Interviewer: What surface does the binder cover? The target is a methyltransferase from Chloroflexota, possibly just one domain of it, and the binder is a 92-residue minibinder.

The target sequence: MKDQSSSLVDLDAEFVNELARNFWYSAILRAAIKLDVFSLLEGVSLTSQEVASGIDASPRYTQSFLDCCVVLELLDSDDAKYTNSSLTSRFLVKNKPAYVGDHALHHTNTWASWGRLDEIVREGKTLLPYETGFVDADTYWSDYMIGQHNRATSGQAHYLVESLDLRDKRKLLDLGGGAASYSIALCAGNPQLKAVVADQKEPLAIAKPLVKESNLEDRITLLEGDFFQTDLGSGYDVVLISGVVLIKPEEDSRQLIKLAYDLMEPGGLIVIQDYMRIDHDSQRNRLDTLEDLYVLVAFDPGAGDREGEEVADWLQKEGFQNTELIGLPTQLGVVTGEKPA

The starting binder: MEVVYRRIIEYDDPTVSYRLDVELFRDDDGDTYRLLASAQITVNGREYSTALRRFVPRDEVTDELIERHAARALRLIDRYIRYYRRLLARNR

Predicted starting complex, target first:
């Protein structure tokens, strides 16, 4: 839909045909990531035959595949040779600081479930991607977690940092902080801030090298354990709960909010970041609607979309005041509240 | 719910535009107001949105509160725009 003849209300059958073919684009991207083509091409210019040899693939199919990558602007082509585009060199070459290939891989791991969306809708039941046989459960959740780190480092953490004023805050508790991505960003943006990241063993094993690479080992402590069985310490004037409310039953999320309140200093700030609708009339309604469906496709039964107002209500009922809802320029929302002084 | 205040702030240049709606809604109970600042932002043809919403007791609604809320929304929009402009400059 790139010219004057294409509009959302246009009844041209080609619009329908384009919808039907949209998965071709993500299939090309997924294949390029899985074949690791972009790392092979970084800093060099190769013919299709050289690429085919480097990925141990068919020369005929490789040429056609690379030409599709050029059409999608993932590669450039000159004099029968291929190079990474600026976008690819920045975002799709492994070990680059802004790499997002793991996040893209996570989304495409949900493919077989999307392909059976009619069954999901009819049955009223999630069919998780690893229940389809398309991807195993360990790979699915590992790609998801690493992909969440990609999301944080490629922009989401910047938006969170910019949306908060933590200049008078000193000690953060990051409940279920995963790879510590947001604690790293918050500490980097607030030099006076120290953090404790509480999670299970597996997420914290991922977090540990990331904290080291960020030179934040003296300001970020990793604390393994069950939130309700472990001494989480005290003295927190900020508590972050990010990417947890969506994946937990409401009762568990409300218990976590109560725990945060009890651990928090008077005047402290609770920050909840997740896929939440922040009741506003915006162009984001299209993406919010699609994300609602993605949640039903990608997560365990009991996960659910949240209204930001519902989460604000939970905070208010627990005793937080001055609750605020923040719609970030992404798919994530933020709800904050203050513990009375 | 009833809209009892609305102000629109617009900005437009060759690479960036935005529209910020600042609205005050009175709840059906009459004791609580909702103060919403919502924005549509365009940077180099790509669209984004952001919003700030808070609940305000009736006795705390003032012109000063509304102005502070609007100013906070404008600062947030400016930070997002600066971020995108720096990203574009670094790629050159």
């Amino acid at each position: 839909m790139k010219d004057q003849s294409s509009s959302l209300v246009d009844l041209d059958a080609e619009f329908v045909n384009e919808l039907a073919r949209n998965f071709w684009y993500s299939a090309i991207l997924r294949a390029a990531i899985k074949l690791d083509v972009f790392s092979l091409l970084e800093g060099v210019s190769l013919t299709s035959q050289e690429v085919a040899s480097g990925i141990d693939a068919s020369p005929r199919y490789t040429q056609s595949f690379l030409d599709c990558c050029v059409v999608l602007e993932l590669l450039d082509s000159d004099d029968a040779k291929y190079t990474n585009s600026s976008l690819t060199s920045r975002f799709l070459v492994k070990n680059k600081p802004a790499y997002v290939g793991d996040h893209a891989l996570h989304h495409t791991n949900t493919w077989a479930s999307w392909g059976r969306l009619d069954e999901i809708v009819r049955e009223g039941k999630t069919l998780l991607p690893y229940e389809t046989g398309f991807v195993d459960a360990d790979t699915y959740w590992s790609d998801y977690m690493i992909g969440q780190h990609n999301r944080a480092t490629s922009g989401q953490a910047h938006y969170l940092v910019e949306s908060l004023d933590l200049r008078d805050k000193r000690k953060l508790l990051d409940l279920g902080g995963g790879a510590a991505s947001y604690s790293i960003a918050l500490c980097a943006g607030n030099p006076q801030l120290k953090a404790v990241v509480a999670d299970q063993k597996e997420p914290l094993a991922i977090a540990k090298p990331l904290v080291k690479e960020s030179n934040l080992e003296d300001r970020i402590t990793l604390l393994e354990g069950d939130f309700f069985q472990t001494d989480l310490g005290s003295g927190y004037d900020v508590v972050l709960i990010s990417g947890v409310v969506l994946i937990k039953p409401e009762e568990d999320s409300r218990q976590l909010i109560k725990l945060a309140y009890d651990l928090m200093e008077p005047g402290g700030l609770i920050v909840i970041q997740d896929y939440m609708r922040i009741d506003h009339d915006s162009q984001r309604n299209r993406l919010d609607t699609l994300e609602d469906l993605y949640v039903l496709v990608a997560f365990d039964p009991g996960a659910g979309d949240r209204e930001g107002e519902e989460v604000a209500d939970w905070l208010q009922k627990e005793g937080f005041q001055n609750t605020e809802l923040i719609g970030l320029p992404t798919q994530l929302g933020v709800v904050t509240g203050e513990k009375p002084a | 719910m009833e809209v009892v205040y609305r102000r629109i702030i617009e900005y437009d240049d060759p690479t960036v535009s935005y529209r910020l709606d600042v609205e005050l809604f009175r709840d059906d109970d009459g004791d609580t107001y909702r103060l919403l600042a919502s924005a549509q932002i365009t940077v180099n043809g790509r669209e984004y949105s952001t919003a700030l919403r808070r609940f305000v007791p009736r006795d705390e609604v003032t012109d000063e509160l509304i102005e502070r809320h609007a100013a906070r929304a404008l600062r947030l929009i400016d930070r997002y725009i600066r971020y995108y402009r720096r990203l574009l400059a670094r790629n050159r």

Designer: It covers a strand and a neighbouring helical patch. The binder's fourth strand pairs with the target strand running from E324 to G327, while its helix lies across target H158, Y159, E162 and S163. Target P329 and the acidic E309 also take part. All structures and binding outcomes here are computational estimates, and none has been measured.

Interviewer: Each step is compared with the best design so far, the reference. Does R79N weaken the interaction?

Designer: Yes, it is predicted to weaken it. Binder R79, on the helix, lies against target E162, forming a salt bridge and a hydrogen bond to its backbone. Asparagine still touches and hydrogen-bonds to E162, but it is shorter and neutral, which probably suits this acidic spot less well. The starting design remains the reference.

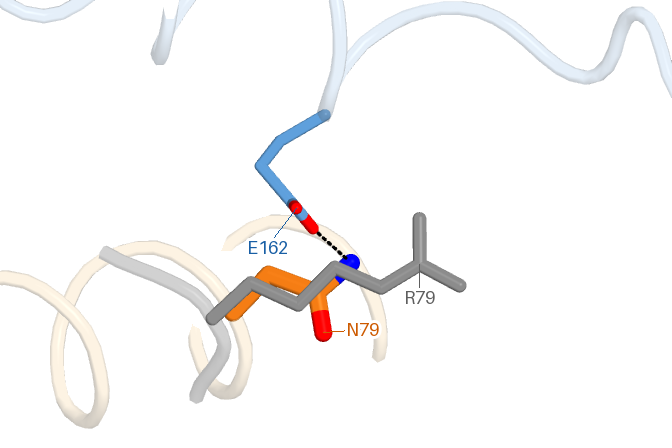
R79N beside target E162, with the old side chain gray, the new one orange and target residues blue. Each close-up shows one of several predicted models, with close polar atoms joined by dashes; some don't hold up in repeat predictions, and the text doesn't count them.

Interviewer: What does R53L do to affinity?

Designer: It raises the predicted affinity and becomes the reference. On the pairing strand, leucine keeps arginine's backbone hydrogen bonding with target L325 and its packing against L325 and E309, but gives up the salt bridge to E309. That bridge seems dispensable. Leucine may sit well beside L325, though no new contact explains the gain.

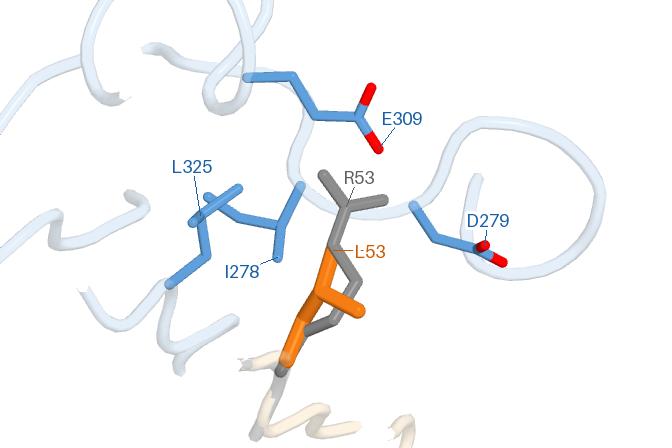
R53L with target I278, D279, E309 and L325.

Interviewer: Is Y80E better, worse or the same?

Designer: Much worse, by prediction, so it is dropped. Binder Y80 rests its ring against target Y159 and P329. Glutamate hydrogen-bonds to Y159 and still touches it, but loses the proline, and binder N91 loses a hydrogen bond to target R90. A carboxylate is probably a poor substitute for a ring between these largely nonpolar neighbours.

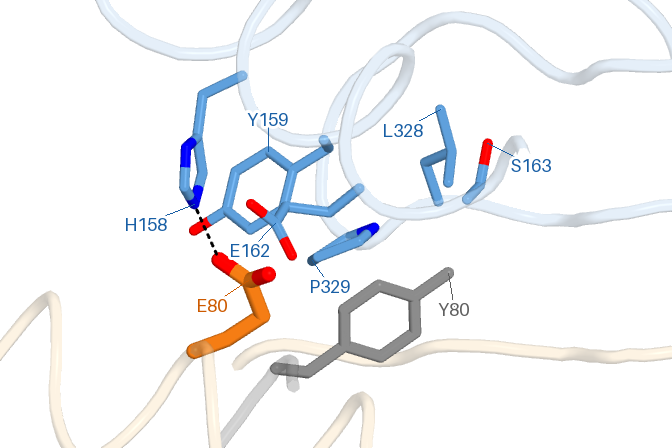
Y80E among target residues including Y159, E162 and P329.

Interviewer: Does Y84K loosen the complex?

Designer: No, the modelled interaction tightens, and this is the new reference. The binder's Y84, one helical turn further on, packs against target Y159, whereas lysine only grazes it. Meanwhile binder Y83 gains contact with target G155. Removing a bulky ring may let the helix settle, but that is an inference.

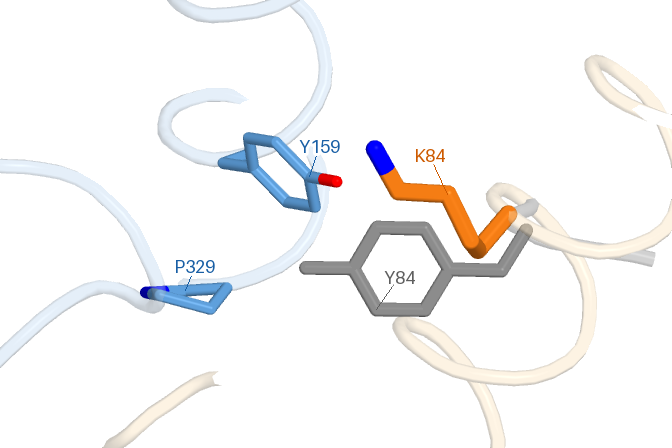
Y84K near target Y159 and P329.

Interviewer: How does L76I+L87A affect affinity?

Designer: It reduces the computed affinity, so neither is kept. Both lie on the helix. Binder L76 packs on target S163, while isoleucine, branching closer to the backbone, only brushes S163 and E162. Alanine at binder position 87 keeps the backbone hydrogen bond to target R90. Binder Y83 gains a hydrogen bond to target S154, and binder L53 loses touch with target E309. Looser packing is plausible, but neither mutation can be blamed alone.

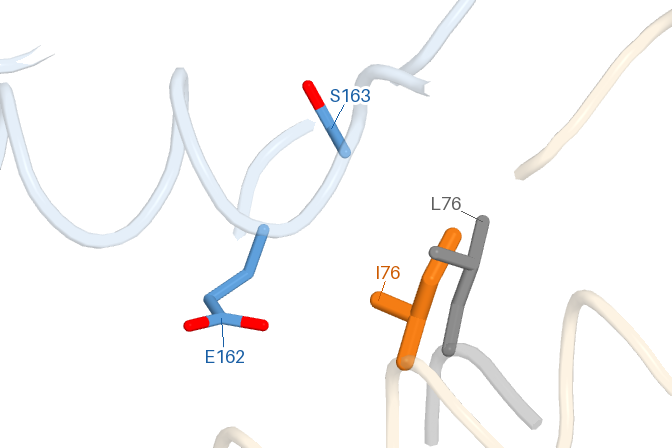
L76I next to target E162 and S163.

Interviewer: How does N91S compare with the reference?

Designer: It is predicted to bind about the same. Binder N91, at the helix tip, hydrogen-bonds to target R90, and the shorter serine makes no lasting contact. That bond appears to contribute little. The reference keeps asparagine.

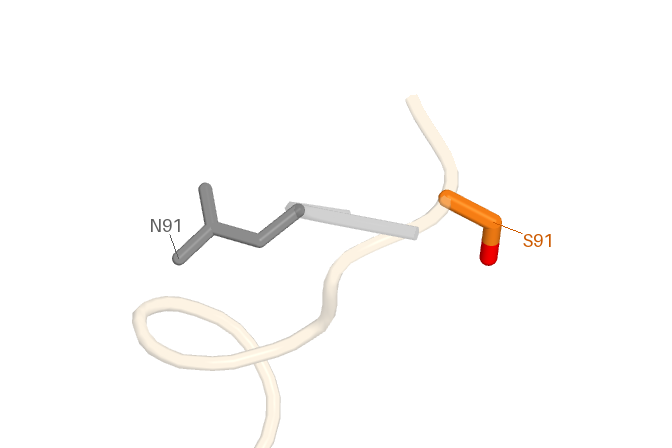
N91S, with the old binder laid onto the new pose and no target residue close enough to draw.

Interviewer: Does A39Y+Y48W weaken the interaction?

Designer: Yes, greatly, in the prediction. On the binder's third strand, A39 has no stable contact, and tyrosine there just reaches target G327. On the fourth, Y48 skims target P329 and tryptophan packs against it. Binder T50 and Y80 also gain contacts around target G327, while binder R54 leaves target E324. The extra contacts don't explain the loss. Two larger rings may crowd the strands, but their effects can't be separated, and both are discarded.

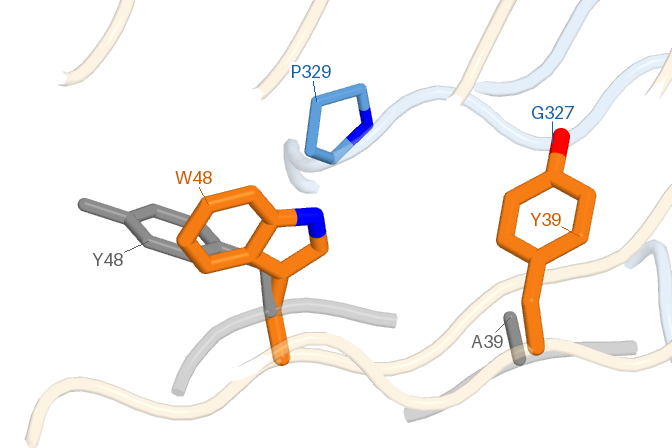
A39Y+Y48W with target G327 and P329.

Interviewer: What does T50W do to affinity?

Designer: It sharply reduces the expected affinity and is not kept. Binder T50, on the pairing strand, hydrogen-bonds to the backbone of target G327. Tryptophan loses that bond and only skims target I326 through P329. Binder L52 loses target E324, and the helix tip loses its hydrogen bonds to target R90. The ring is probably too large for this closely paired position.

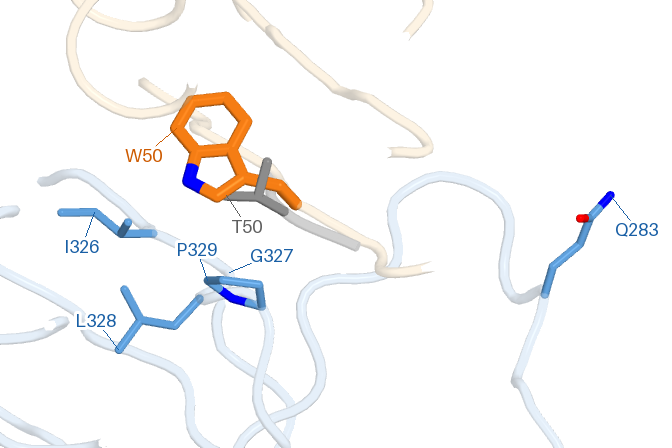
T50W alongside target Q283 and I326 through P329.

Interviewer: Is Y80K better, worse or the same?

Designer: Far worse in the model, so tyrosine stays. Lysine keeps contact with target P329 and forms a salt bridge to target D281, but abandons Y159. The binder shifts, gaining strand contacts at target T323 and E324 while its helix loses contacts with G155, H158 and R90. With either charge faring badly, the ring seems important for seating the helix.

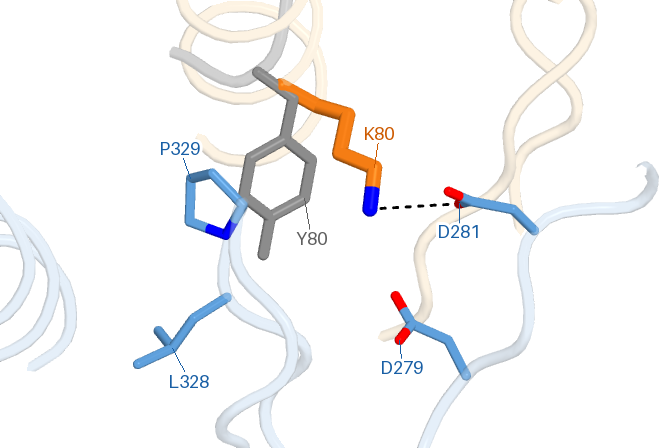
Y80K with target D279, D281, L328 and P329, the old binder laid onto the new pose.

Interviewer: Does N91A weaken binding?

Designer: No, predicted binding is essentially unaffected. Alanine gives up the hydrogen bond to target R90 and only brushes target S86. Binder L87 also loses its backbone bond to that arginine. As with serine, the helix tip looks tolerant, and the reference stands.

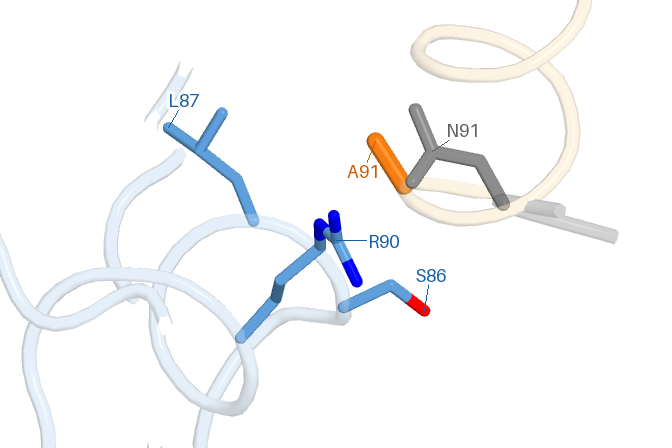
N91A near target S86, L87 and R90.

Interviewer: What about affinity with S38T?

Designer: The computed affinity hardly moves. Binder S38, on the third strand, has no steady partner. Threonine, with its extra methyl, packs against target D279, and binder R72 adds packing on target E324. These contacts apparently bring little, so serine stays.

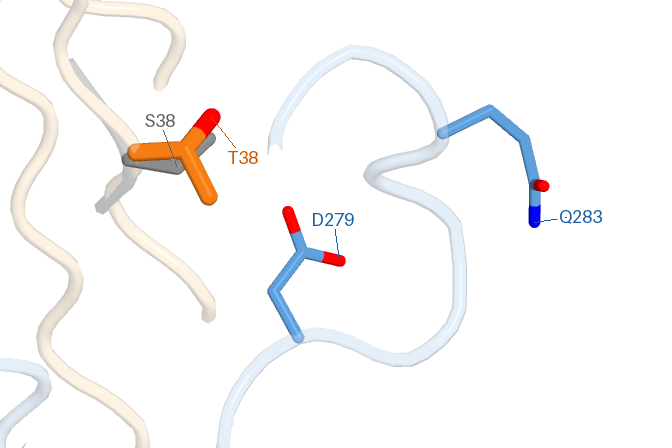
S38T beside target D279 and Q283.

Interviewer: How does L76E compare with the reference?

Designer: It is predicted to be worse and is dropped. Leucine packs on target S163, which glutamate hardly reaches. Binder T50 trades its hydrogen bond to target G327 for contact with P329, and binder L52 and R54 lose target E324. Both replacements at 76 loosen the S163 contact, suggesting that leucine's shape matters. A negative charge near target E162 may also hurt.

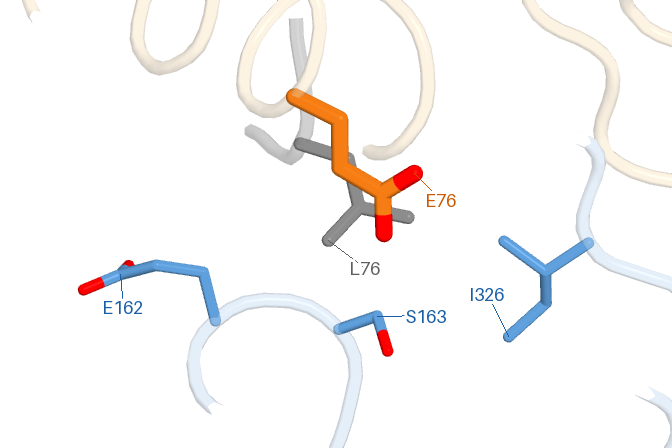
L76E with target E162, S163 and I326.

Interviewer: Does L53K+Y80F weaken the interaction?

Designer: No, the modelled interaction is about unchanged, and the reference stays. Lysine keeps leucine's contacts, restores a salt bridge to target E309 and hydrogen-bonds to the backbone of target I278. Phenylalanine packs on target Y159 and P329 as tyrosine does. Elsewhere, binder F55 gains target A312, while the T50 bond to target G327 and some packing on E324 disappear. The ring at 80 may matter more than its hydroxyl, although the two mutations could offset each other.

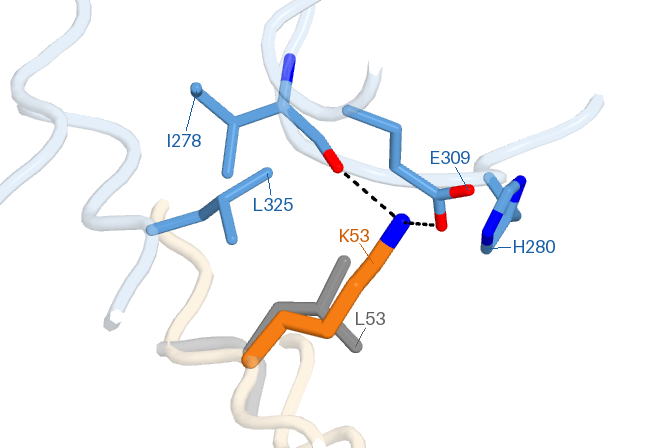
L53K with target I278, H280, E309 and L325.

Interviewer: What does Y48M+Y83V do to affinity?

Designer: It raises the predicted affinity, and both enter the reference. Where binder Y48 only skims target P329, flexible methionine packs against both P329 and Y159. On the helix, valine keeps Y83's contacts with target H158 and Y159, exchanging G155 for E162. Binder R34 gains a salt bridge to target D279, binder S49 reaches target R284, and binder Y80 reaches target S163. Some contacts go, including binder R79's salt bridge to target E162, so that charge pair is not indispensable. Slimmer side chains may fit better around Y159, but the credit belongs to the pair.

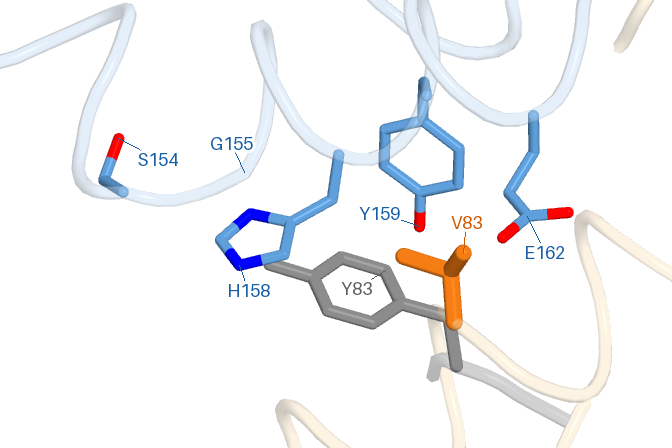
Y83V among target S154, G155, H158, Y159 and E162.

Interviewer: Is T50D better, worse or the same?

Designer: Worse, according to the prediction, so threonine stays. Aspartate loses the hydrogen bond to target G327 and makes only glancing contact. Binder M48 loses target Y159 and binder S49 loses target R284, though binder L87 regains its bond to target R90. Like tryptophan, aspartate seems to fit the paired strands poorly, here perhaps through charge.

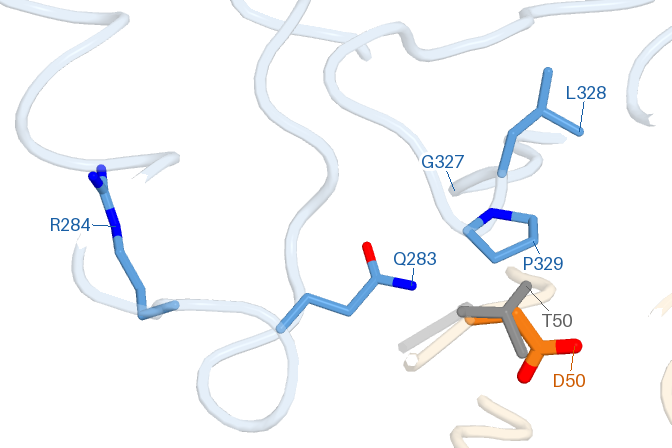
T50D near target Q283, R284, G327, L328 and P329.

Interviewer: Does Q40R+L53F weaken binding?

Designer: No, expected binding is much the same, and neither is adopted. On the third strand, arginine replaces Q40's backbone hydrogen bond to target Q283 with a salt bridge to target D281. Phenylalanine keeps the pairing and packing with target L325 but touches E309 in place of D279. Binder R34, S49 and R54 each lose a contact, so gains and losses may cancel.

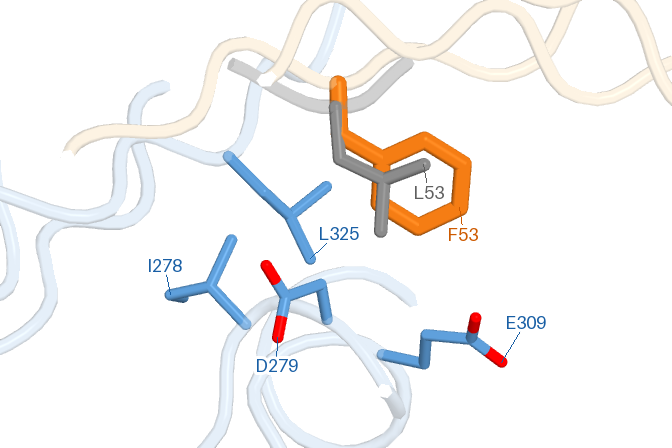
L53F with target I278, D279, E309 and L325.

Interviewer: How does A39N+N91M affect affinity?

Designer: It leaves the predicted affinity about where it is, so the reference holds. Binder A39 grazes target Q283, and asparagine has no steady contact. Methionine at the helix tip only brushes target R90, giving up N91's hydrogen bond there and its packing on target F91. Binder T50 again swaps its bond to target G327 for contact with P329, so that bond alone probably doesn't explain threonine's value.

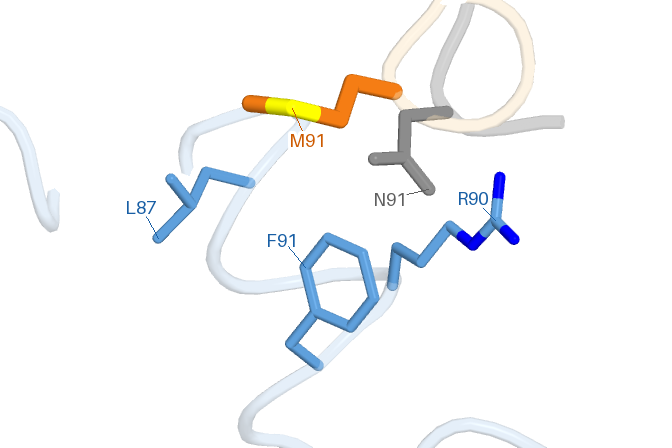
N91M beside target L87, R90 and F91.

Interviewer: Which design is best overall?

Designer: The one carrying Y48M+R53L+Y83V+Y84K. It is predicted to bind far better than the start, with a confidently modelled interface.

Its sequence: MEVVYRRIIEYDDPTVSYRLDVELFRDDDGDTYRLLASAQITVNGREMSTALLRFVPRDEVTDELIERHAARALRLIDRYIRVKRRLLARNR

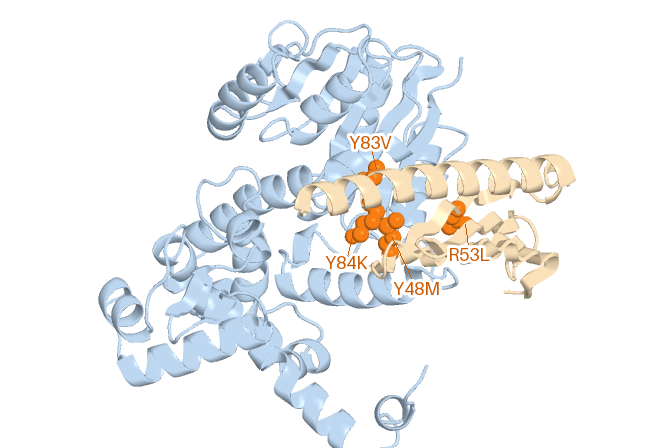
The final complex, with the target pale blue, the binder pale orange and the side chains that differ from the start as orange spheres.

Interviewer: What does this target want from a binder?

Designer: The predictions favor a strand paired through binder A51 and L53 with target G327 and L325, with small, neutral threonine at 50. Leucine does better than arginine at 53, though lysine and phenylalanine are tolerated in combinations. On the helix, they favor an aromatic ring at 80 against target Y159 and P329, leucine at 76 against S163, and arginine over asparagine at 79 beside E162. Around target Y159 they prefer fewer rings otherwise, with lysine at binder position 84 and the pair of methionine at 48 and valine at 83. Position 91 is forgiving.

They disfavor either charge at 80, glutamate at 76, tryptophan or aspartate at 50, and enlarging 39 and 48 together. An added salt bridge or contact does not by itself improve predicted binding.